User: Which surface of the Cupin type-2 domain-containing protein does this nanobody cover?

Target: MQASIKKLNLEDEFYTPEQCFIIEQSNSGDDPDVSIARARVEPGVTTRWHRLVGTVERYVIIQGLGRVEVGSLLPQEVAPGDIVLIPPECRQRIANIGSEDLIFLAICTPRFSDAVYFDIEDHSKGLA

Starting nanobody: EVQLVESGGGLVQPGGSLTLSCAASGFISSLNARAWYRQAPGKKRELVAGITGDGLTLYMDSVKGRFTISRDNAKNSVYLQMNSLRAEDTAVYYCATRSKATRYFIRAFKNLDLWGQGTLVTVSS

The predicted pose of the binder on its target:
């Protein structure tokens, strides 16, 4: 990895089936140990239940008010400056319970790969 | 190379309906997501509706409840049923997918590389 500065470009934002908007701010093969994405969740939206295989994910809340559900923990509200630590295989979702966009950084170790992402919303419903 | 061809655009009154179709001239993997985008004059192209290889559908908020995306893998086709049309739905509509077989979920609609020529939808009285 060479020293570099990666500038935020809002034009790179894309919507996901998870029901959030993502900018992959840093995710490349020359930095395999970490990826950093900016996630944006609109007011009243809850992301779908999902888990990452073999990958730790961390949310760093930078704007708005969320309610996060991780593994077997009771739901908790999160605000700017709060951090959510999500072990590998652990189910997760976050809801925007505020009136403005919920913005957080999603930091994965090792770097995020679509191959480790599993949507489990329908599995959760089927288990009921 | 595979080509996407949209059809079904036209002039329609507010409150009316149209069905857009997108046919592929060759093989498109059922793993690939299919999407409809639109571009109004002077505006950026925006995702309207998408369907993943698993069949999960997603919609922009302004069209939820009015538009329905569906796919028929046997016919290499994707459709957009547009109901309760409004003046702000006036745009050129494009279908898009990936040219290579790719099982993406999160990145399903990132940097799609295979696009149709577009079909114009005009909603006017």

Reply: It covers a patch of strands and loops where target F14, Y15, P17, F112 and Y117 offer rings to pack against, beside acidic E24 and D114. The binder meets it mainly through CDR3, helped by CDR2 and the framework. All structures and binding outcomes here are computed predictions, not laboratory measurements. Numbering is sequential along each chain, and substitutions are always in the binder.

User: What does L58->I + I106->R do?

Reply: It is expected to enhance affinity and becomes the best design so far. In CDR2, I58 lies against target Y15 and P17, as leucine does. In CDR3, R106 retains isoleucine's packing against target T16, F112 and Y117 and adds salt bridges to E18 and E57. Arginine's long stem and charged tip plausibly suit rings bordered by acids, though this pair alone cannot assign the credit.

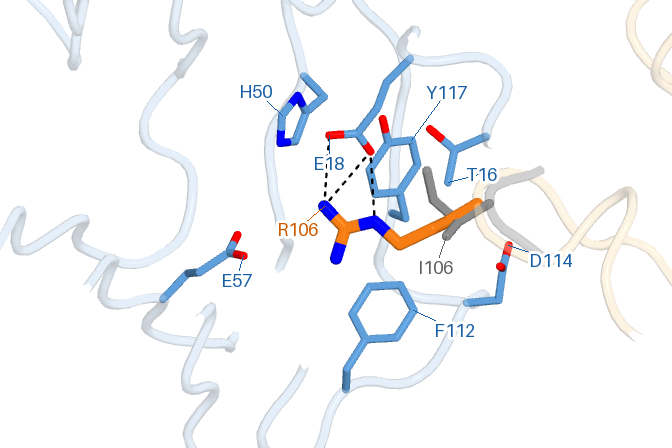
I106->R near target E18, E57, F112 and Y117, with the old side chain gray, the new one orange and target residues blue. Each close-up shows one of several predicted models, with close polar atoms joined by dashes; some don't hold up in repeat predictions, and the text doesn't count them.

User: And adding Y104->S?

Reply: This mutant ranks higher, so S104 joins I58 and R106 in the best design so far. Tyrosine at this CDR3 position rests against target D114, whereas serine hydrogen-bonds to it. Binder R107 also gains a salt bridge to D114, although binder F105 loses its backbone hydrogen bond there. A small hydroxyl side chain may suit this acid better than a bulky ring.

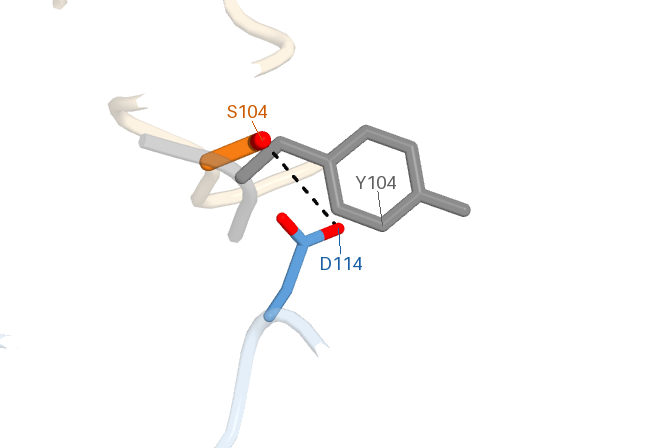
Y104->S beside target D114.

User: How does L56->R + K100->G + S104->G + A108->V fare?

Reply: It ranks far lower, and its placement is too uncertain to give new contacts. In the best design so far, CDR2's L56 touches target R48 and CDR3's A108 touches target P17, while binder K100 has no stable partner. Arginine could repel target R48, and G104 lacks the hydroxyl for target D114, but no single cause is isolated.

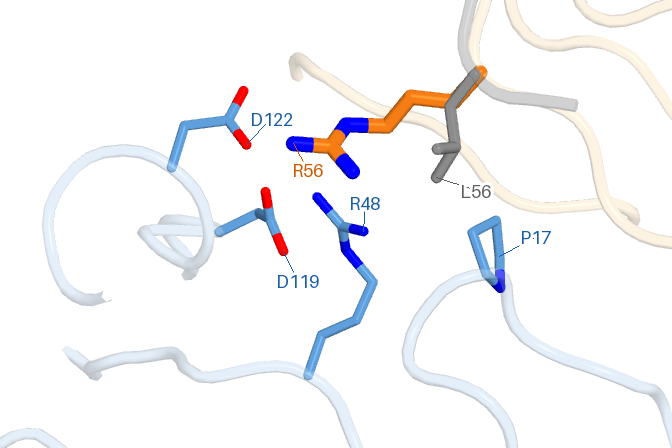
L56->R laid onto the earlier design's pose, near target P17, R48 and D119.

User: What about I58->V + S104->E + F105->W + R107->Y?

Reply: The combination is predicted to diminish binding sharply. Binder E104 replaces a hydrogen bond with a negative charge beside target D114. Y107 hydrogen-bonds to target E24 but lacks arginine's salt bridges to E24 and D114. W105 keeps phenylalanine's contacts with target Y117 and D119 while losing P17, and V58 keeps isoleucine's partners. A poorer charge match is a likely contributor.

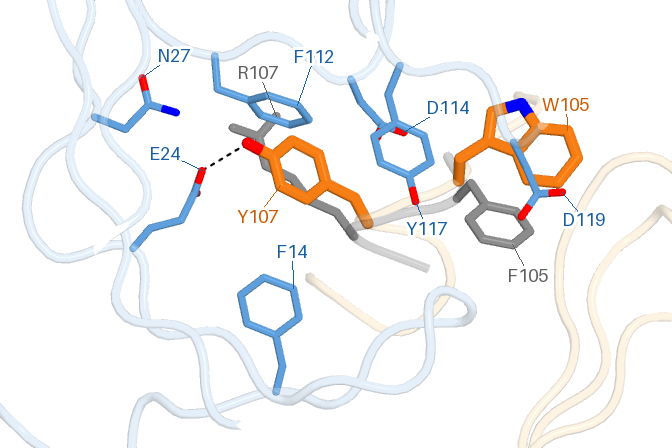
R107->Y + F105->W among target E24, F112, D114, Y117 and D119.

User: What happens with S104->I + R107->H?

Reply: The calculation strongly disfavors it and yields no reliable arrangement of the complex. Isoleucine cannot make serine's side-chain hydrogen bond, and histidine is shorter than arginine and mostly neutral. The pair may therefore weaken neighboring links to target D114 at once.

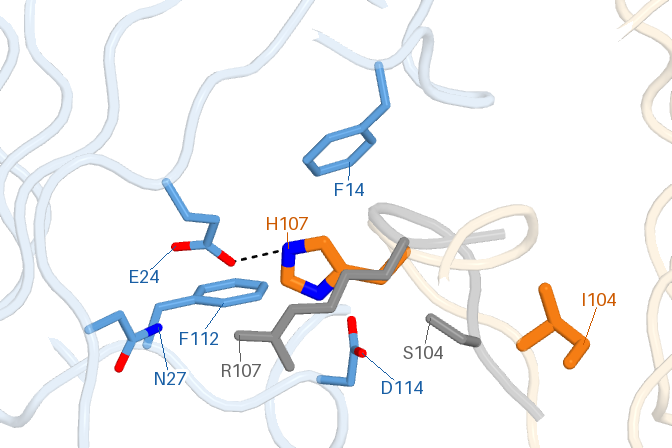
R107->H + S104->I near target E24, F112 and D114.

User: And L56->S + A101->S + F105->W + F109->W?

Reply: These are expected to reduce affinity greatly, with no dependable new contacts to read. Binder F105 and F109 both lie against target P17, so enlarging them may crowd CDR3. Serine also offers target R48 less surface than leucine does. Binder A101 has no consistent contact to lose.

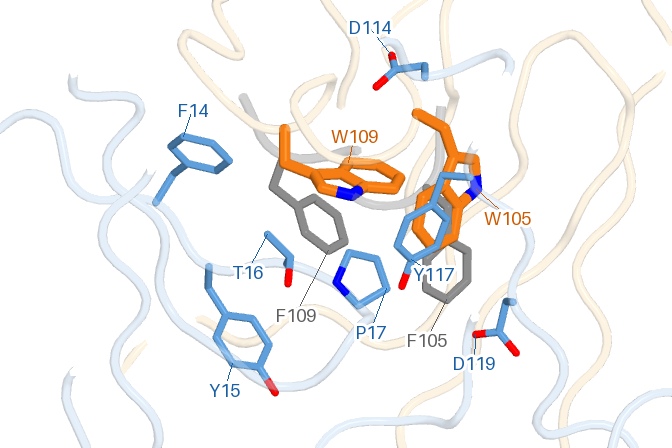
F105->W + F109->W around target Y15, P17, Y117 and D119.

User: Where does R106->I + R107->S rank?

Reply: It ranks lower than the best design so far. I106 still lies against target F112 and Y117, and S107 hydrogen-bonds to target D114. However, the arginines' salt bridges to target E18, E57, E24 and D114 disappear, which probably accounts for the cost in this setting.

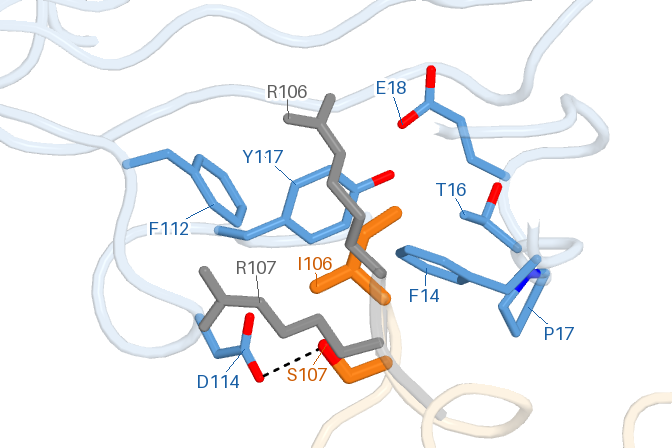
R106->I + R107->S beside target T16, E18, F112, D114 and Y117.

User: What is predicted for L56->F + F105->V + R106->S + R107->P?

Reply: Binding is predicted to diminish steeply, and the binder's position is unresolved. The mutant removes both arginines and the ring that meets target P17 and Y117, while enlarging the side chain beside target R48. Proline also restricts the backbone and might distort CDR3.

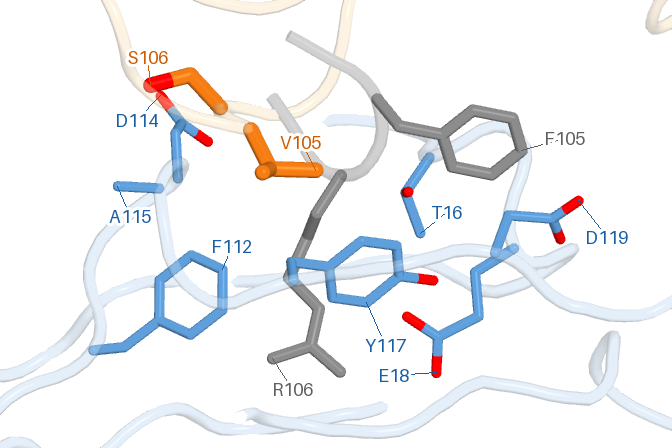
R106->S + F105->V laid onto the earlier design's pose, near target E18, F112, Y117 and D119.

User: What does R106->I do alone?

Reply: It is disfavored by the calculation. Isoleucine contacts target T16, E18, F112 and Y117, but gives up the salt bridges to E18 and E57 and a hydrogen bond to target H50. Binder R107 also loses its bridge to target D114. This isolates an advantage for R106 in this background, probably from its polar tip.

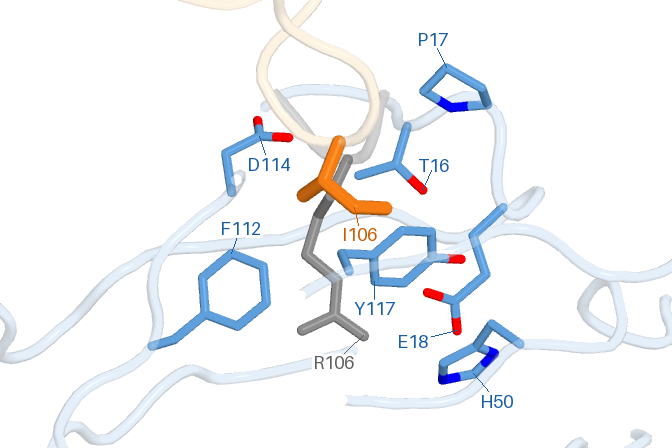
R106->I among target E18, H50, F112 and Y117.

User: How about L56->F + F105->Y?

Reply: That mutant ranks far lower. F56 keeps target R48 and adds P17 and Q19, while Y105 keeps phenylalanine's partners and adds target R48. Elsewhere, binder M60 loses contact with target Y15, and binder R106 loses a backbone hydrogen bond to target T16. The extra bulk may shift the fit, but the contacts do not clearly explain so large a drop.

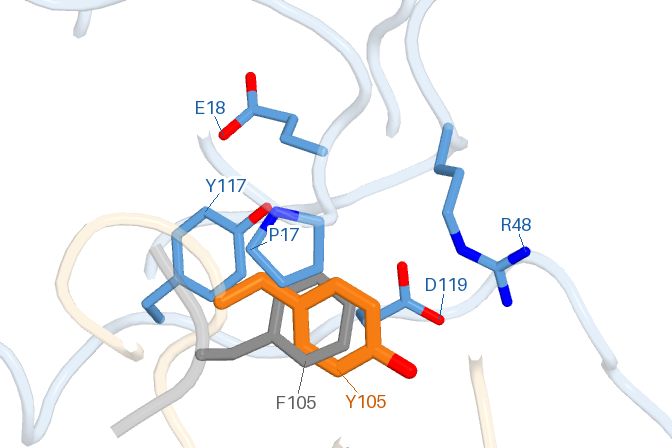
F105->Y near target P17, R48, Y117 and D119.

User: And S104->T + A108->L?

Reply: The pair is expected to reduce affinity severely, leaving no trustworthy picture of the interface. Threonine retains a hydroxyl but adds a methyl group at the position facing target D114, and leucine needs more room than the alanine against target P17. Crowding at either site is possible.

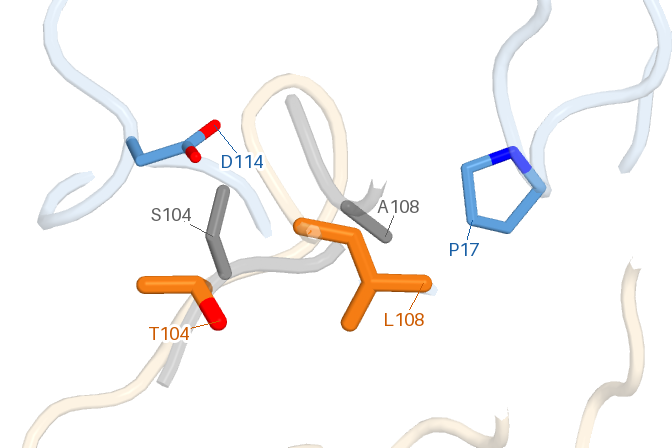
A108->L + S104->T beside target P17 and D114.

User: What about R107->H by itself?

Reply: It is predicted to diminish binding. Histidine touches target F14, E24, F112 and D114, with hydrogen bonds in place of arginine's salt bridges. Binder K110 also loses its bridge to target E24, and binder S104 its hydrogen bond to target D114. The packing apparently fails to make up for these losses.

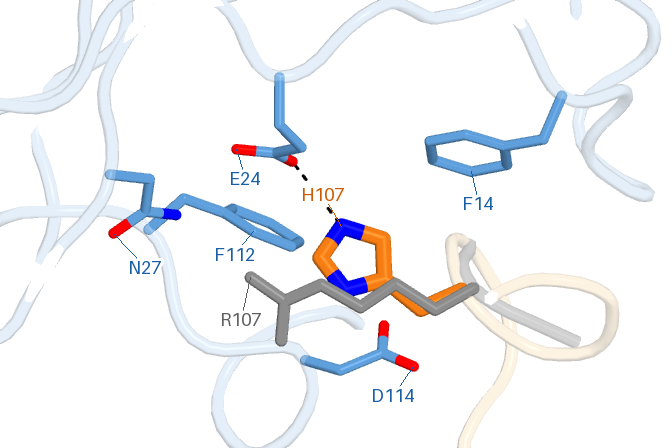
R107->H among target F14, E24, F112 and D114.

User: How does F105->D + R106->F + R107->S + A108->I compare?

Reply: It is heavily disfavored, and the calculation cannot place it with confidence. Aspartate replaces a ring beside target D119 with a like charge, both arginines go, and the side chain facing target P17 grows. Any of these could contribute.

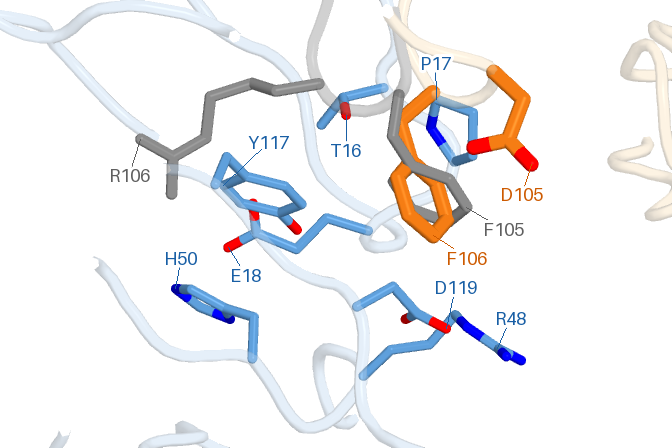
R106->F + F105->D laid onto the earlier design's pose, near target P17, E18, Y117 and D119.

User: What comes of T52->V + R106->Y + A108->Y + F109->G?

Reply: This set ranks far lower, with the bound geometry uncertain. Binder T52 in CDR2, along with A108 and F109, touches target P17 in the best design so far. Changing them together may spoil the fit around that proline, while Y106 cannot form arginine's salt bridges.

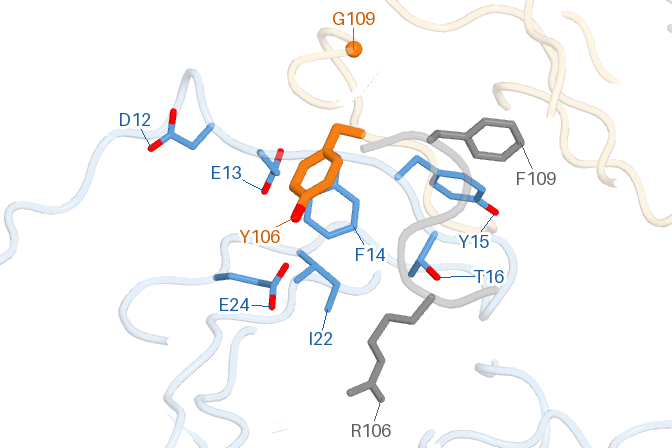
R106->Y + F109->G laid onto the earlier design's pose, near target F14, Y15, T16 and I22.

User: And F105->N + R106->Y?

Reply: It is expected to reduce affinity substantially. N105 only grazes target P17 and D114, losing phenylalanine's packing against Y117 and D119. Y106 rests against target T16, I22, F112 and Y117 without salt bridges. Binder K44, L56 and M60 also lose contacts with target E11, R48 and Y15, respectively, suggesting a disturbance beyond CDR3.

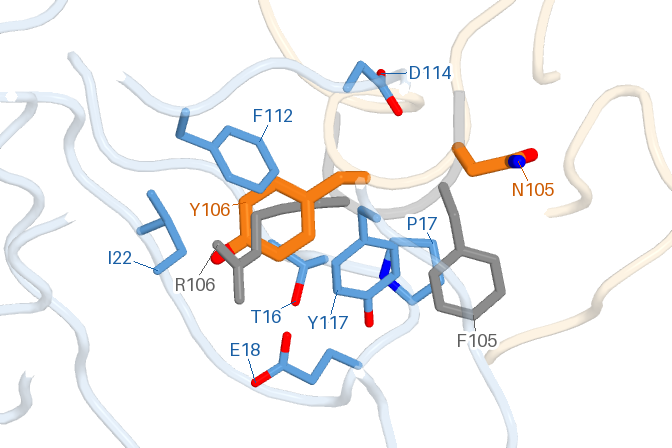
R106->Y + F105->N near target T16, P17, I22, F112 and Y117.

User: What does R107->S do on its own?

Reply: On its own it ranks lower. Serine hydrogen-bonds to target D114 but loses arginine's salt bridges and its reach to target E24 and F112. Binder S104 still touches D114 but no longer hydrogen-bonds to it. Here the short side chain seems to replace only part of what arginine provides.

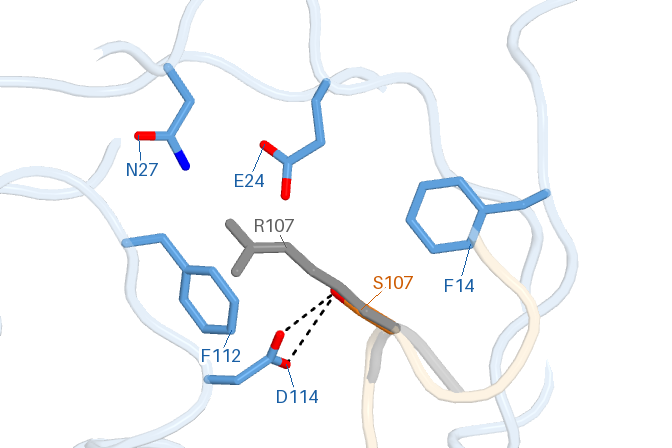
R107->S near target E24, F112 and D114.

User: What about R34->Y + I58->L + R106->I + R107->S?

Reply: This mutant is predicted to boost binding and becomes the best design so far. L58 keeps target Y15 and P17 and adds Q19. The arginines' salt bridges are gone, with I106 lying against target T16, F112, D114 and Y117, and S107 hydrogen-bonding to D114. Binder D61 also no longer sits close to the like charge of target E42.

Since R106->I + R107->S ranks lower without the other substitutions, the reversal depends on R34->Y, I58->L or both. Neither arginine nor tyrosine at CDR1 position 34 makes a lasting target contact. An indirect effect on loop shape is conceivable, but the contacts do not settle it.

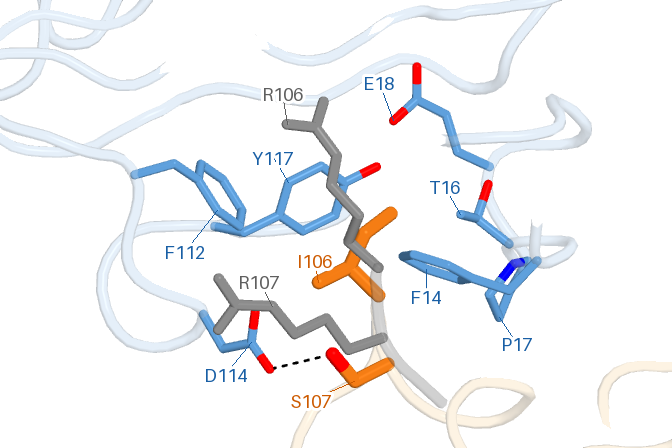
R106->I + R107->S among target T16, F112, D114 and Y117.

User: Which design ranks highest overall?

Reply: That same mutant, which ranks far higher than the start and has a confidently predicted interface. Its net substitutions are R34->Y + Y104->S + R107->S, with binder L58 and I106 back as they began.

Its sequence: EVQLVESGGGLVQPGGSLTLSCAASGFISSLNAYAWYRQAPGKKRELVAGITGDGLTLYMDSVKGRFTISRDNAKNSVYLQMNSLRAEDTAVYYCATRSKATRSFISAFKNLDLWGQGTLVTVSS

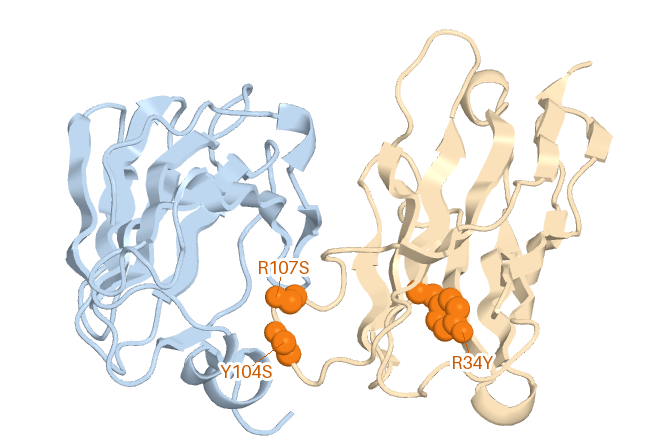
The whole final complex, with the target pale blue, the binder pale orange and side chains that differ from the start as orange spheres.

User: What does this target want from a binder?

Reply: The predictions favor close, largely nonpolar packing around target Y15 and P17, supplied by binder L47, T52, L58, M60, A108 and F109. Binder F105 spans target P17, Y117 and D119, while binder L56 meets target R48. Among the acids, target D114 is served by small hydroxyl side chains at binder 104 and 107, and target E24 by the positive charge of binder K110.

Binder positions 106 and 107 depend on context. Arginine ranks higher than each single replacement tried, yet the top design uses I106 against target F112 and Y117, together with S107, Y34 and L58. More salt bridges therefore need not mean a higher rank.

The predictions disfavor mutants that put acids at binder 104 or 105, replace L56 or F105, enlarge A108 or alter F109. Those substitutions appear only in combinations, so each is a caution rather than an isolated effect.